Mutating an antibody Fv against the nucleoid-associated protein CL889_04565

The starting design was an Fv modelled against nucleoid-associated protein CL889_04565 from the Terrabacteria group, possibly just one domain of it. All structures and binding changes here were computational predictions, not experimental observations.

Target: MKWKQPQPKGNRNLLKQAQQIQSQIAKAQEEMDIAKVESSAGGGAVKVIATGKQTIDSITIDPSVIDAEDIDLLQDLIMTAVNDALEKSKALVNERMGAITGGLGLPGIL

Starting Fv: VH: QVQLVQSGAEMKKPGASVKVSCKASGYTPEVNFTHWVRQAPGQGLEWMGWIFPNVGFTNYAQKFQDWVTMTRDTSINTAYMELRLRSDDTAVYYCARLEITDDSPSFVDWGQGTLVTVSS VL: DIQMTQSPSFLSASVGDRVTITCRASQGIDNFLAWYQQKPGKAPKLLIYAASNLYRGVPSRFGGSGSGTEFTLTISSLQPEDFATYYCQQLLTAPPTFGPGTKVEIK

This is the structural model for those sequences.
């Protein structure tokens, strides 16, 4: 969504609009900090939940992929799921913040 | 009046990163976006992006999107700009504060600048 | 992105001269334009905001005009302390781009 210019000059009060954007960003960040995303690898054998802070909340591993003779497979599945969860976490935050900033024209900021 | 004080000059090699600080003091402004602007020797001013230090939300210029990271430490009113350096990134790096006066934005307060020299 | 240009790139003038610097935007920016003065080794300093409004503490010999795509900065009587580079900046839309600068030197 593209940044849009405010309506023509008058008492539109860009200062109040900037303060509103700051408030909306702060509120959205609080919501994202506790938000969770899920990813998986190996057909669901490894599941990872990440937070909007880009931390890992939990990892669940199906015992069927735990094999001492093939540790490389387990490591690959974990890395895949973790990296994907962290990417989804970044995408969630970016989408939420983009919805706040992309619909409002705010000269000098957006 | 807001005063912005930046960290000292740095000399780095290509491939290294630099982290420049910008400490704000004075009253708390009603609009609190910290902008970063750089200036290569003998060249003009180039906007890099801003951070909203209250929560750490950022907006980067497209050119810097994969190279810059802006962060902050709210406990000491300090914003940071970290840049993964290439040989052409020698510049003075400024932080600046946007102010809205009479319904118009401008960069009112500027840090003193931080020279980052990249040499091989 | 909105591209900003300035003319001249360089000028040489005497103390007391009237100096005019022009700034052009690649598309309309209403009056969302600022002018800055920068002396060697120093940070830029705000002179003019909203195209024509003198920032507090700036000497009255500085003036700005224009709207839309064409803007001017005027120094009515150049003083020795006015040797600097002058930049315009559009602040309508991100990235808030700067002009390339106009260097003013004493003759």
């Amino acid at each position: 969504m593209k940044w849009k210019q405010p309506q023509p000059k008058g008492n539109r009060n860009l200062l109040k609009q900037a303060q509103q954007i700051q408030s909306q960003i702060a509120k959205a960040q609080e919501e994202m900090d506790i938000a969770k995303v899920e990813s998986s690898a190996g057909g669901g054998a490894v599941k990872v939940i990440a937070t909007g802070k880009q931390t890992i909340d939990s990892i669940t591993i199906d015992p069927s992929v735990i094999d001492a003779e093939d540790i490389d497979l387990l490591q690959d599945l974990i890395m895949t799921a973790v990296n994907d969860a962290l990417e989804k976490s970044k995408a969630l935050v970016n989408e939420r913040m983009g919805a706040i900033t992309g619909g409002l024209g705010l000269p000098g900021i957006l | 009046q807001v005063q912005l004080v930046q960290s000292g000059a740095e000399m780095k090699k290509p491939g290294a990163s630099v982290k420049v600080s910008c400490k704000a003091s004075g009253y708390t402004p009603e609009v609190n976006f910290t902008h970063w602007v750089r200036q290569a020797p003998g060249q003009g001013l180039e906007w890099m992006g801003w951070i909203f230090p209250n929560v750490g939300f950022t907006n980067y210029a497209q050119k810097f999107q994969d190279w810059v990271t802006m962060t902050r430490d709210t406990s000491i009113n300090t914003a940071y700009m970290e840049l993964r350096l290439r040989s052409d990134d020698t510049a003075v790096y400024y932080c600046a504060r946007l102010e809205i006066t009479d319904d118009s934005p401008s960069f009112v307060d500027w840090g003193q600048g931080t020279l980052v020299t990249v040499s091989s | 992105d909105i591209q900003m240009t300035q003319s001249p790139s360089f000028l040489s003038a005497s103390v007391g001269d009237r100096v005019t610097i022009t700034c052009r935007a690649s598309q309309g920016i209403d009056n969302f334009l600022a002018w800055y003065q920068q002396k060697p080794g120093k940070a830029p300093k705000l002179l003019i905001y909203a195209a024509s409004n003198l920032y507090r503490g700036v000497p009255s010999r500085f003036g700005g005009s224009g709207s839309g795509t064409e803007f001017t900065l005027t120094i009515s009587s150049l003083q020795p302390e006015d040797f600097a580079t002058y930049y315009c900046q559009q602040l309508l839309t991100a990235p808030p781009t700067f002009g390339p600068g106009t260097k003013v030197e004493i003759k």

Numbering is sequential along each chain, not an antibody scheme. The heavy-chain loops lay along a target helix running through Leu14, Ala18, Gln22 and Gln29. The target's C-terminal loop, Pro107 to Leu110, sat between the antibody chains, with Ile109 against heavy-chain Phe33, Trp50 and Leu98. Each variant was compared with its parent sequence, the best design up to that point.

1. Light-chain P96L replaced a CDR-L3 proline that had no consistent target contact. It was predicted to be beneficial and was carried forward. Leu96 reached target Gly108, while heavy-chain His35 and light-chain Thr93 and Ala94 gained hydrogen bonds to the target loop's backbone. The longer side chain probably filled space beside the glycine and helped seat the loop.

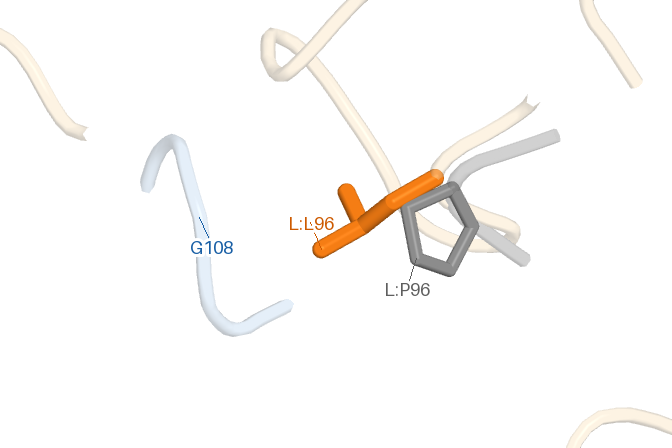
Light-chain P96L beside Gly108, with the old side chain gray, the new one orange and target residues blue. In every panel, a dashed line is a polar contact in that particular model; the description keeps to bonds found in a majority of the models.

2. Light-chain T93R changed the threonine hydrogen-bonded to the backbone of target Leu110. The mutation was predicted to be neutral and was not kept. Arginine only grazed Leu110, suggesting that the bond contributed little.

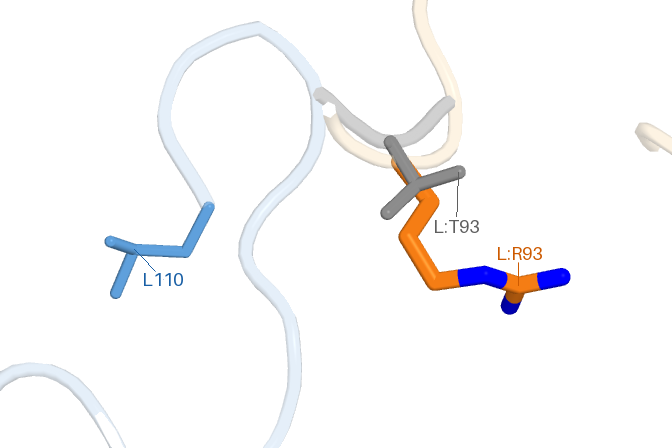
Light-chain T93R near target Leu110.

3. Heavy-chain I100R altered a CDR-H3 residue resting against target Leu14 and Leu15. This variant was expected to be a much weaker binder. The model could not place it reliably, plausibly because a long, charged side chain was hard to accommodate against leucines.

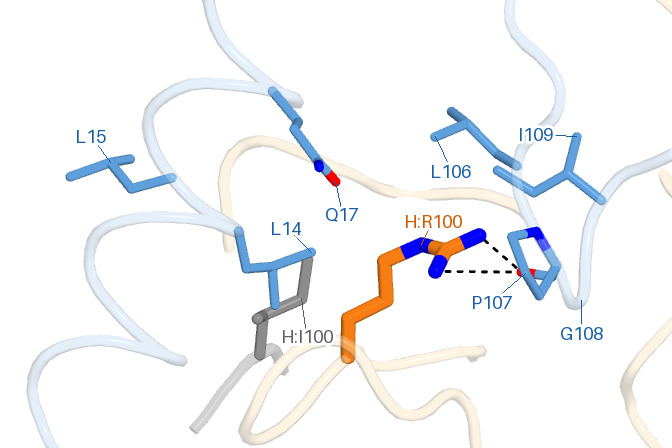
Heavy-chain I100R among target residues including Leu14, Leu15 and Ile109.

4. Heavy-chain F33Y added a hydroxyl to the CDR-H1 ring that contacted target Gln22 and Ile109. It was predicted to be strongly deleterious, and no dependable binding mode emerged. Between the helix and the loop, the hydroxyl may have lacked room or a hydrogen-bond partner.

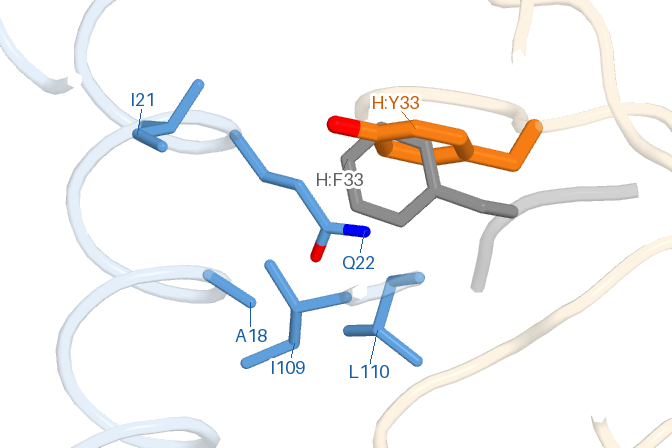
Heavy-chain F33Y with target Ala18, Gln22 and Ile109.

5. Heavy-chain D103W replaced a CDR-H3 aspartate that lay against target Arg12, Asn13 and Leu14 and hydrogen-bonded to the backbone of the latter two. A much weaker binder was expected, with its position on the target uncertain. A bulky indole probably could not stand in for a small carboxylate accepting backbone hydrogen bonds.

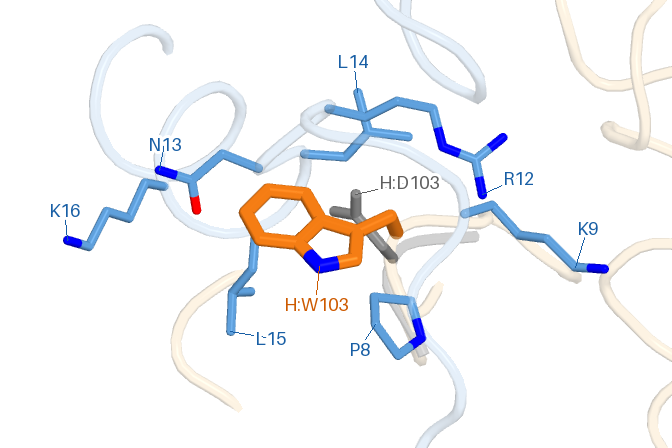
Heavy-chain D103W laid onto the earlier design's pose, near target Arg12, Asn13 and Leu14.

6. Heavy-chain L98S shortened the CDR-H3 leucine touching target Gly108 and Ile109. The change was predicted to be highly deleterious, leaving no trustworthy complex. Small, polar serine likely removed part of the hydrophobic seat for the target loop.

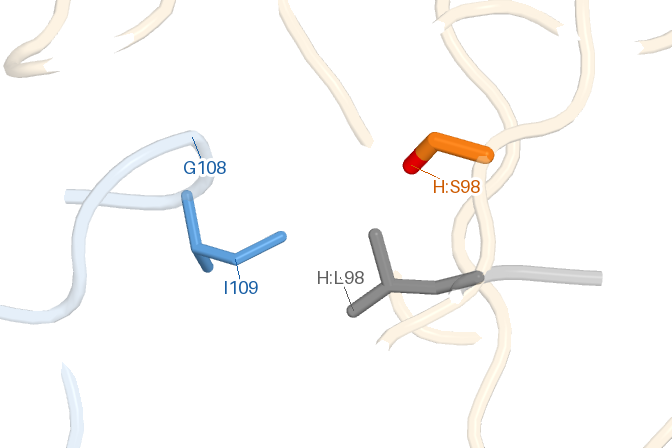
Heavy-chain L98S beside target Gly108 and Ile109.

7. Heavy-chain V55I/P105V was combined with light-chain N31D. Val55 had touched target Ala26 and Gln29, Pro105 had met Pro107 and Gly108, and Asn31 had hydrogen-bonded to Arg12. The combination was expected to be a far weaker binder. It had no reliable placement to inspect, and no single mutation could be blamed.

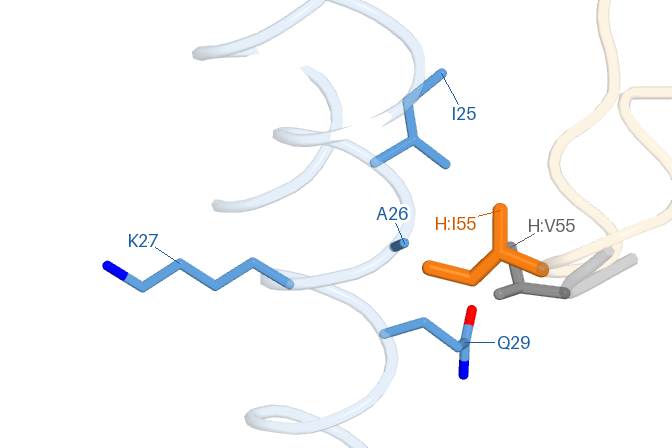
Heavy-chain V55I laid onto the earlier design's pose, near target Ile25, Ala26 and Gln29.

8. Heavy-chain E30D shortened a CDR-H1 residue whose backbone hydrogen-bonded to target Gln22. It was predicted to be neutral, so the parent sequence stood. Aspartate kept the bond, as suits an interaction that does not use the side chain.

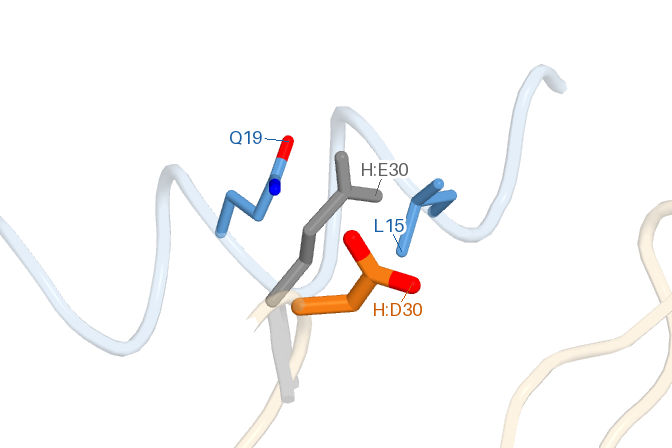
Heavy-chain E30D near target Leu15 and Gln19.

9. Heavy-chain F57E swapped a CDR-H2 ring lying against target Ile25, Met97 and Thr101 for a carboxylate. This was predicted to be severely deleterious, and the docking became uncertain. Losing the ring and putting a charge on a largely nonpolar patch were the likely costs.

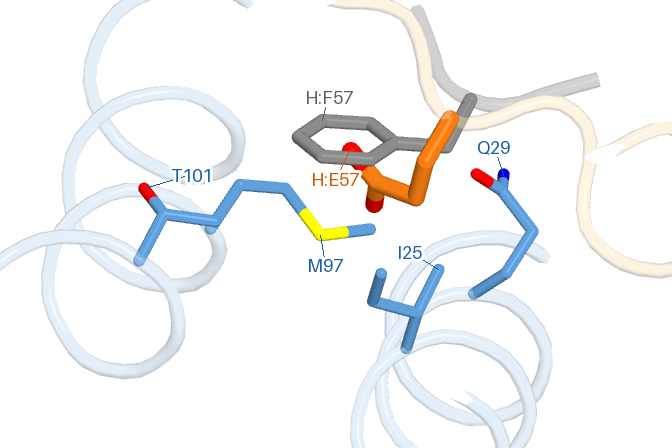
Heavy-chain F57E laid onto the earlier design's pose, with target Ile25, Met97 and Thr101.

10. Heavy-chain F52I/P105V came together with light-chain T93R. Phe52 had contacted target Gln22 and Ile25, Pro105 had touched Pro107 and Gly108, and Thr93 had bonded to Leu110. The variant was expected to be a stronger binder and became the parent sequence. Ile52 retained Gln22, Val105 kept the proline's partners, and Arg93 merely brushed Leu110. Heavy-chain Thr101 and Asp102 gained backbone hydrogen bonds to target Leu15 and Asn13, and heavy-chain Val31 reached Gln19. Meanwhile, heavy-chain Asp103 lost Leu14 and Phe33 lost Gln22. Since T93R alone had been neutral, the heavy-chain pair may have resettled the loops favorably, but neither mutation was isolated.

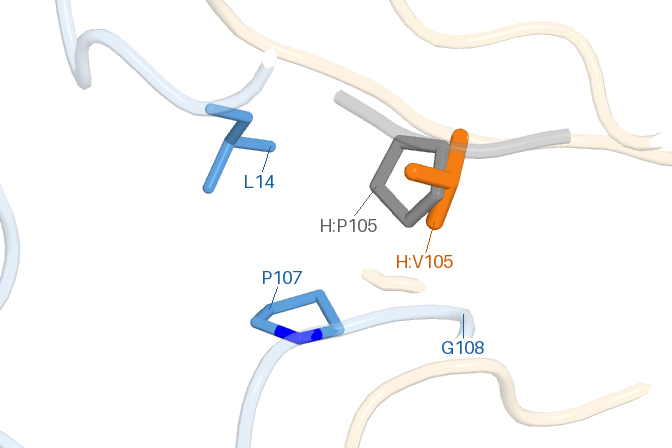
Heavy-chain P105V with target Leu14, Pro107 and Gly108.

11. Heavy-chain S104R enlarged a CDR-H3 serine in marginal contact with target Leu14. The effect was predicted to be neutral, and the mutation was dropped. Arginine stayed equally peripheral, which probably explained the tolerance. Nearby, heavy-chain Ile52 picked up target Ile25 and Asp103 lost a hydrogen bond to Arg12.

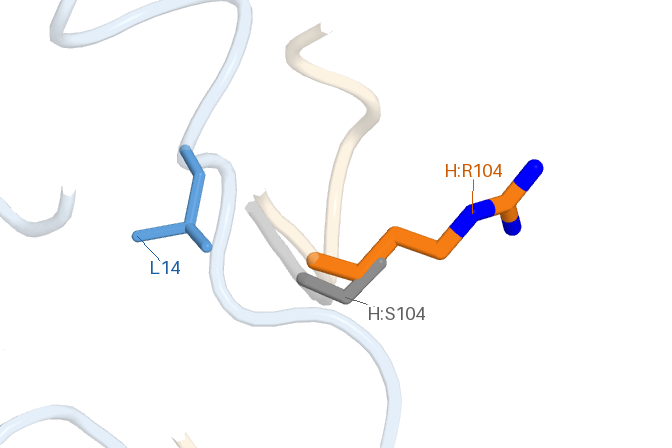
Heavy-chain S104R near target Leu14.

12. Light-chain G28Y put a ring at a CDR-L1 position with no lasting target contact. Binding was expected to be about unchanged, and glycine stayed. Tyrosine found no stable partner either, and losing the backbone bond between heavy-chain Thr101 and target Leu15 seemed to cost little.

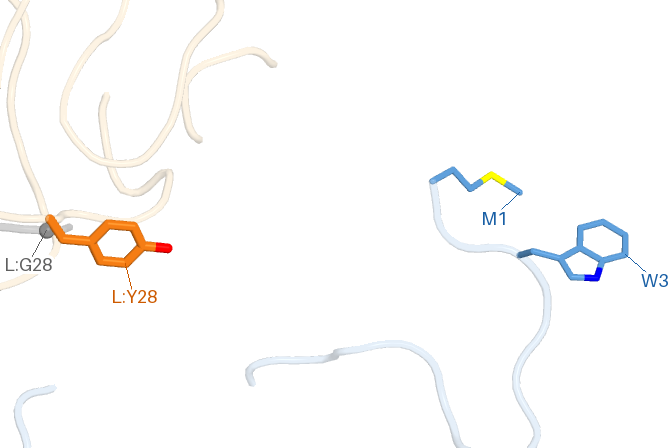
Light-chain G28Y with target Met1 and Trp3.

13. Light-chain L91V trimmed a CDR-L3 residue that shared a backbone hydrogen bond with target Gly108. It was predicted to be neutral and was set aside. Valine preserved the bond, so the main chain appeared to matter more than side-chain length.

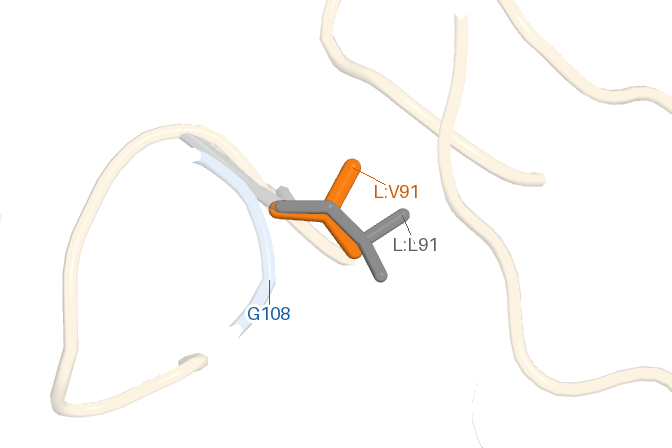
Light-chain L91V beside target Gly108.

14. Light-chain F32D replaced the CDR-L1 ring nestled against target Arg12, Leu14 and Pro107. The variant was expected to be a far weaker binder. The Fv took up a different pose, with Asp32 just skimming target Asn13. The ring had probably bridged the helix and loop, a nonpolar job that aspartate could not do.

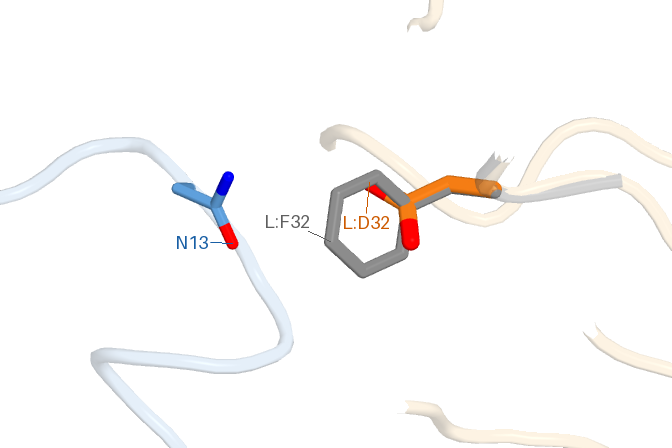
Light-chain F32D near target Asn13, with the old binder laid onto the new pose.

15. Heavy-chain V55I, now alone, extended the CDR-H2 valine touching target Ile25 and Ala26. It was predicted to be beneficial and was adopted. Ile55 sat against target Gln29, Met32, Val93 and Met97, although hydrogen bonds from heavy-chain Asn32 to Gln22 and heavy-chain Thr101 to Leu15 disappeared. Better hydrophobic burial likely outweighed those losses. With V55I and P105V both now accepted, light-chain N31D became the suspect in variant 7, though the parent sequence had differed.

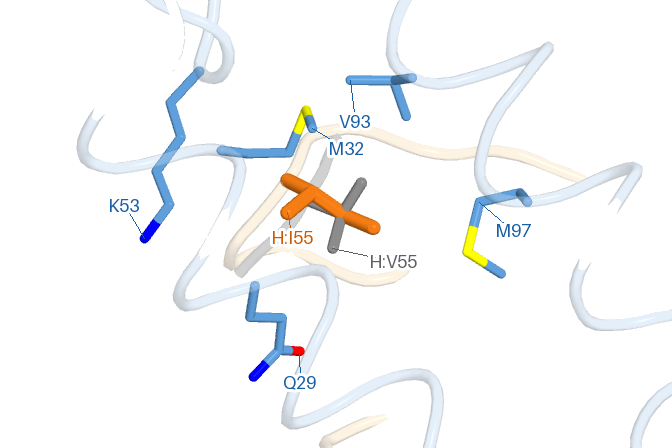
Heavy-chain V55I with target Gln29, Met32, Val93 and Met97, the old binder laid onto the new pose.

16. Heavy-chain I52V/N54K/D103E changed three loop residues. Ile52 had rested on target Ile25, Asn54 had touched Gln29 and hydrogen-bonded to Lys53, and Asp103 had only grazed Leu15. The set was predicted to be deleterious and was discarded. Val52 made only glancing contact with Ile25 and Gln29, Lys54 kept Gln29 but lost the bond, and Glu103 remained marginal. Looser packing or a new positive charge near target Lys53 could have been responsible, but these were not separated.

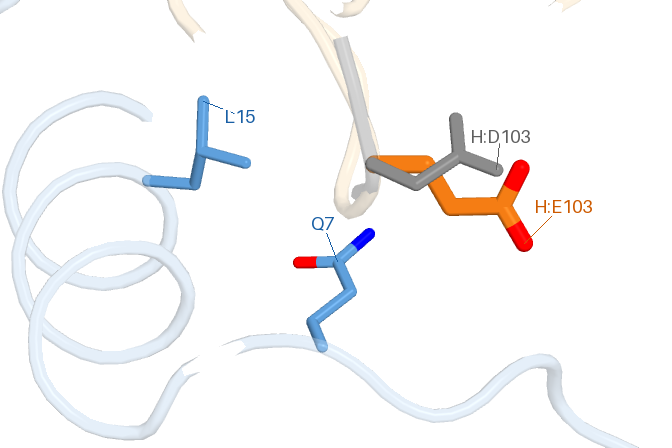
Heavy-chain D103E near target Gln7 and Leu15.

17. Heavy-chain E30D was tried on the current parent sequence, where the glutamate touched target Ala26, bonded through its backbone to Gln29 and sat near the target's own Glu30. It was predicted to be neutral and was not retained. Aspartate kept the backbone bond, and any relief from charge repulsion may have been offset by losing Ala26.

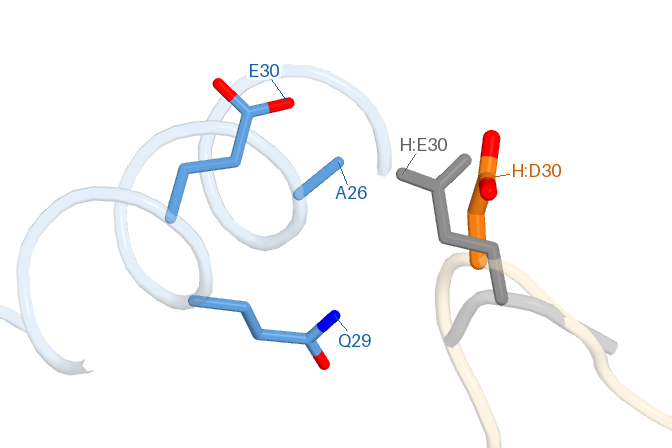
Heavy-chain E30D with target Ala26, Gln29 and Glu30.

The best design was variant 15, carrying heavy-chain F52I/V55I/P105V and light-chain T93R/P96L. It was expected to be a much stronger binder than the starting Fv, and its interface was modelled with confidence.

Final Fv: VH: QVQLVQSGAEMKKPGASVKVSCKASGYTPEVNFTHWVRQAPGQGLEWMGWIIPNIGFTNYAQKFQDWVTMTRDTSINTAYMELRLRSDDTAVYYCARLEITDDSVSFVDWGQGTLVTVSS VL: DIQMTQSPSFLSASVGDRVTITCRASQGIDNFLAWYQQKPGKAPKLLIYAASNLYRGVPSRFGGSGSGTEFTLTISSLQPEDFATYYCQQLLRAPLTFGPGTKVEIK

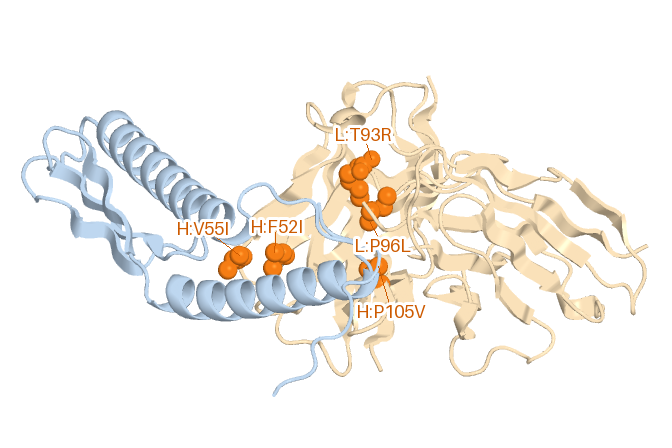
The final complex, with the target pale blue, the binder pale orange and side chains differing from the start as orange spheres.

The predictions favored a nonpolar cradle for the target's Pro107 to Leu110 loop, built from heavy-chain Phe33, Trp50, Leu98, Ile100 and Val105 and light-chain Phe32 and Leu96. Hydrogen bonds to that loop's backbone came from the heavy-chain Trp50 and Asn59 and from the main chain of light-chain Leu91 and Ala94. On the helices, the model favored hydrophobic heavy-chain Ile52, Ile55 and Phe57 against target Ile25, Met32, Val93 and Met97. Polar contacts ringed the edge, with heavy-chain Asn54 and Arg72 at target Lys53 and light-chain Asn31 at target Asn11.

The predictions argued against charge at heavy-chain 57 or 100 or light-chain 32, a small polar residue at heavy-chain 98, and even an added hydroxyl at heavy-chain 33. Tryptophan at heavy-chain 103 was also disfavored while that residue bonded to the target backbone. Positions that were peripheral or bound mainly through their backbone, namely heavy-chain 30 and 104 and light-chain 28, 91 and 93, tolerated the substitutions tried but offered no predicted gain on their own.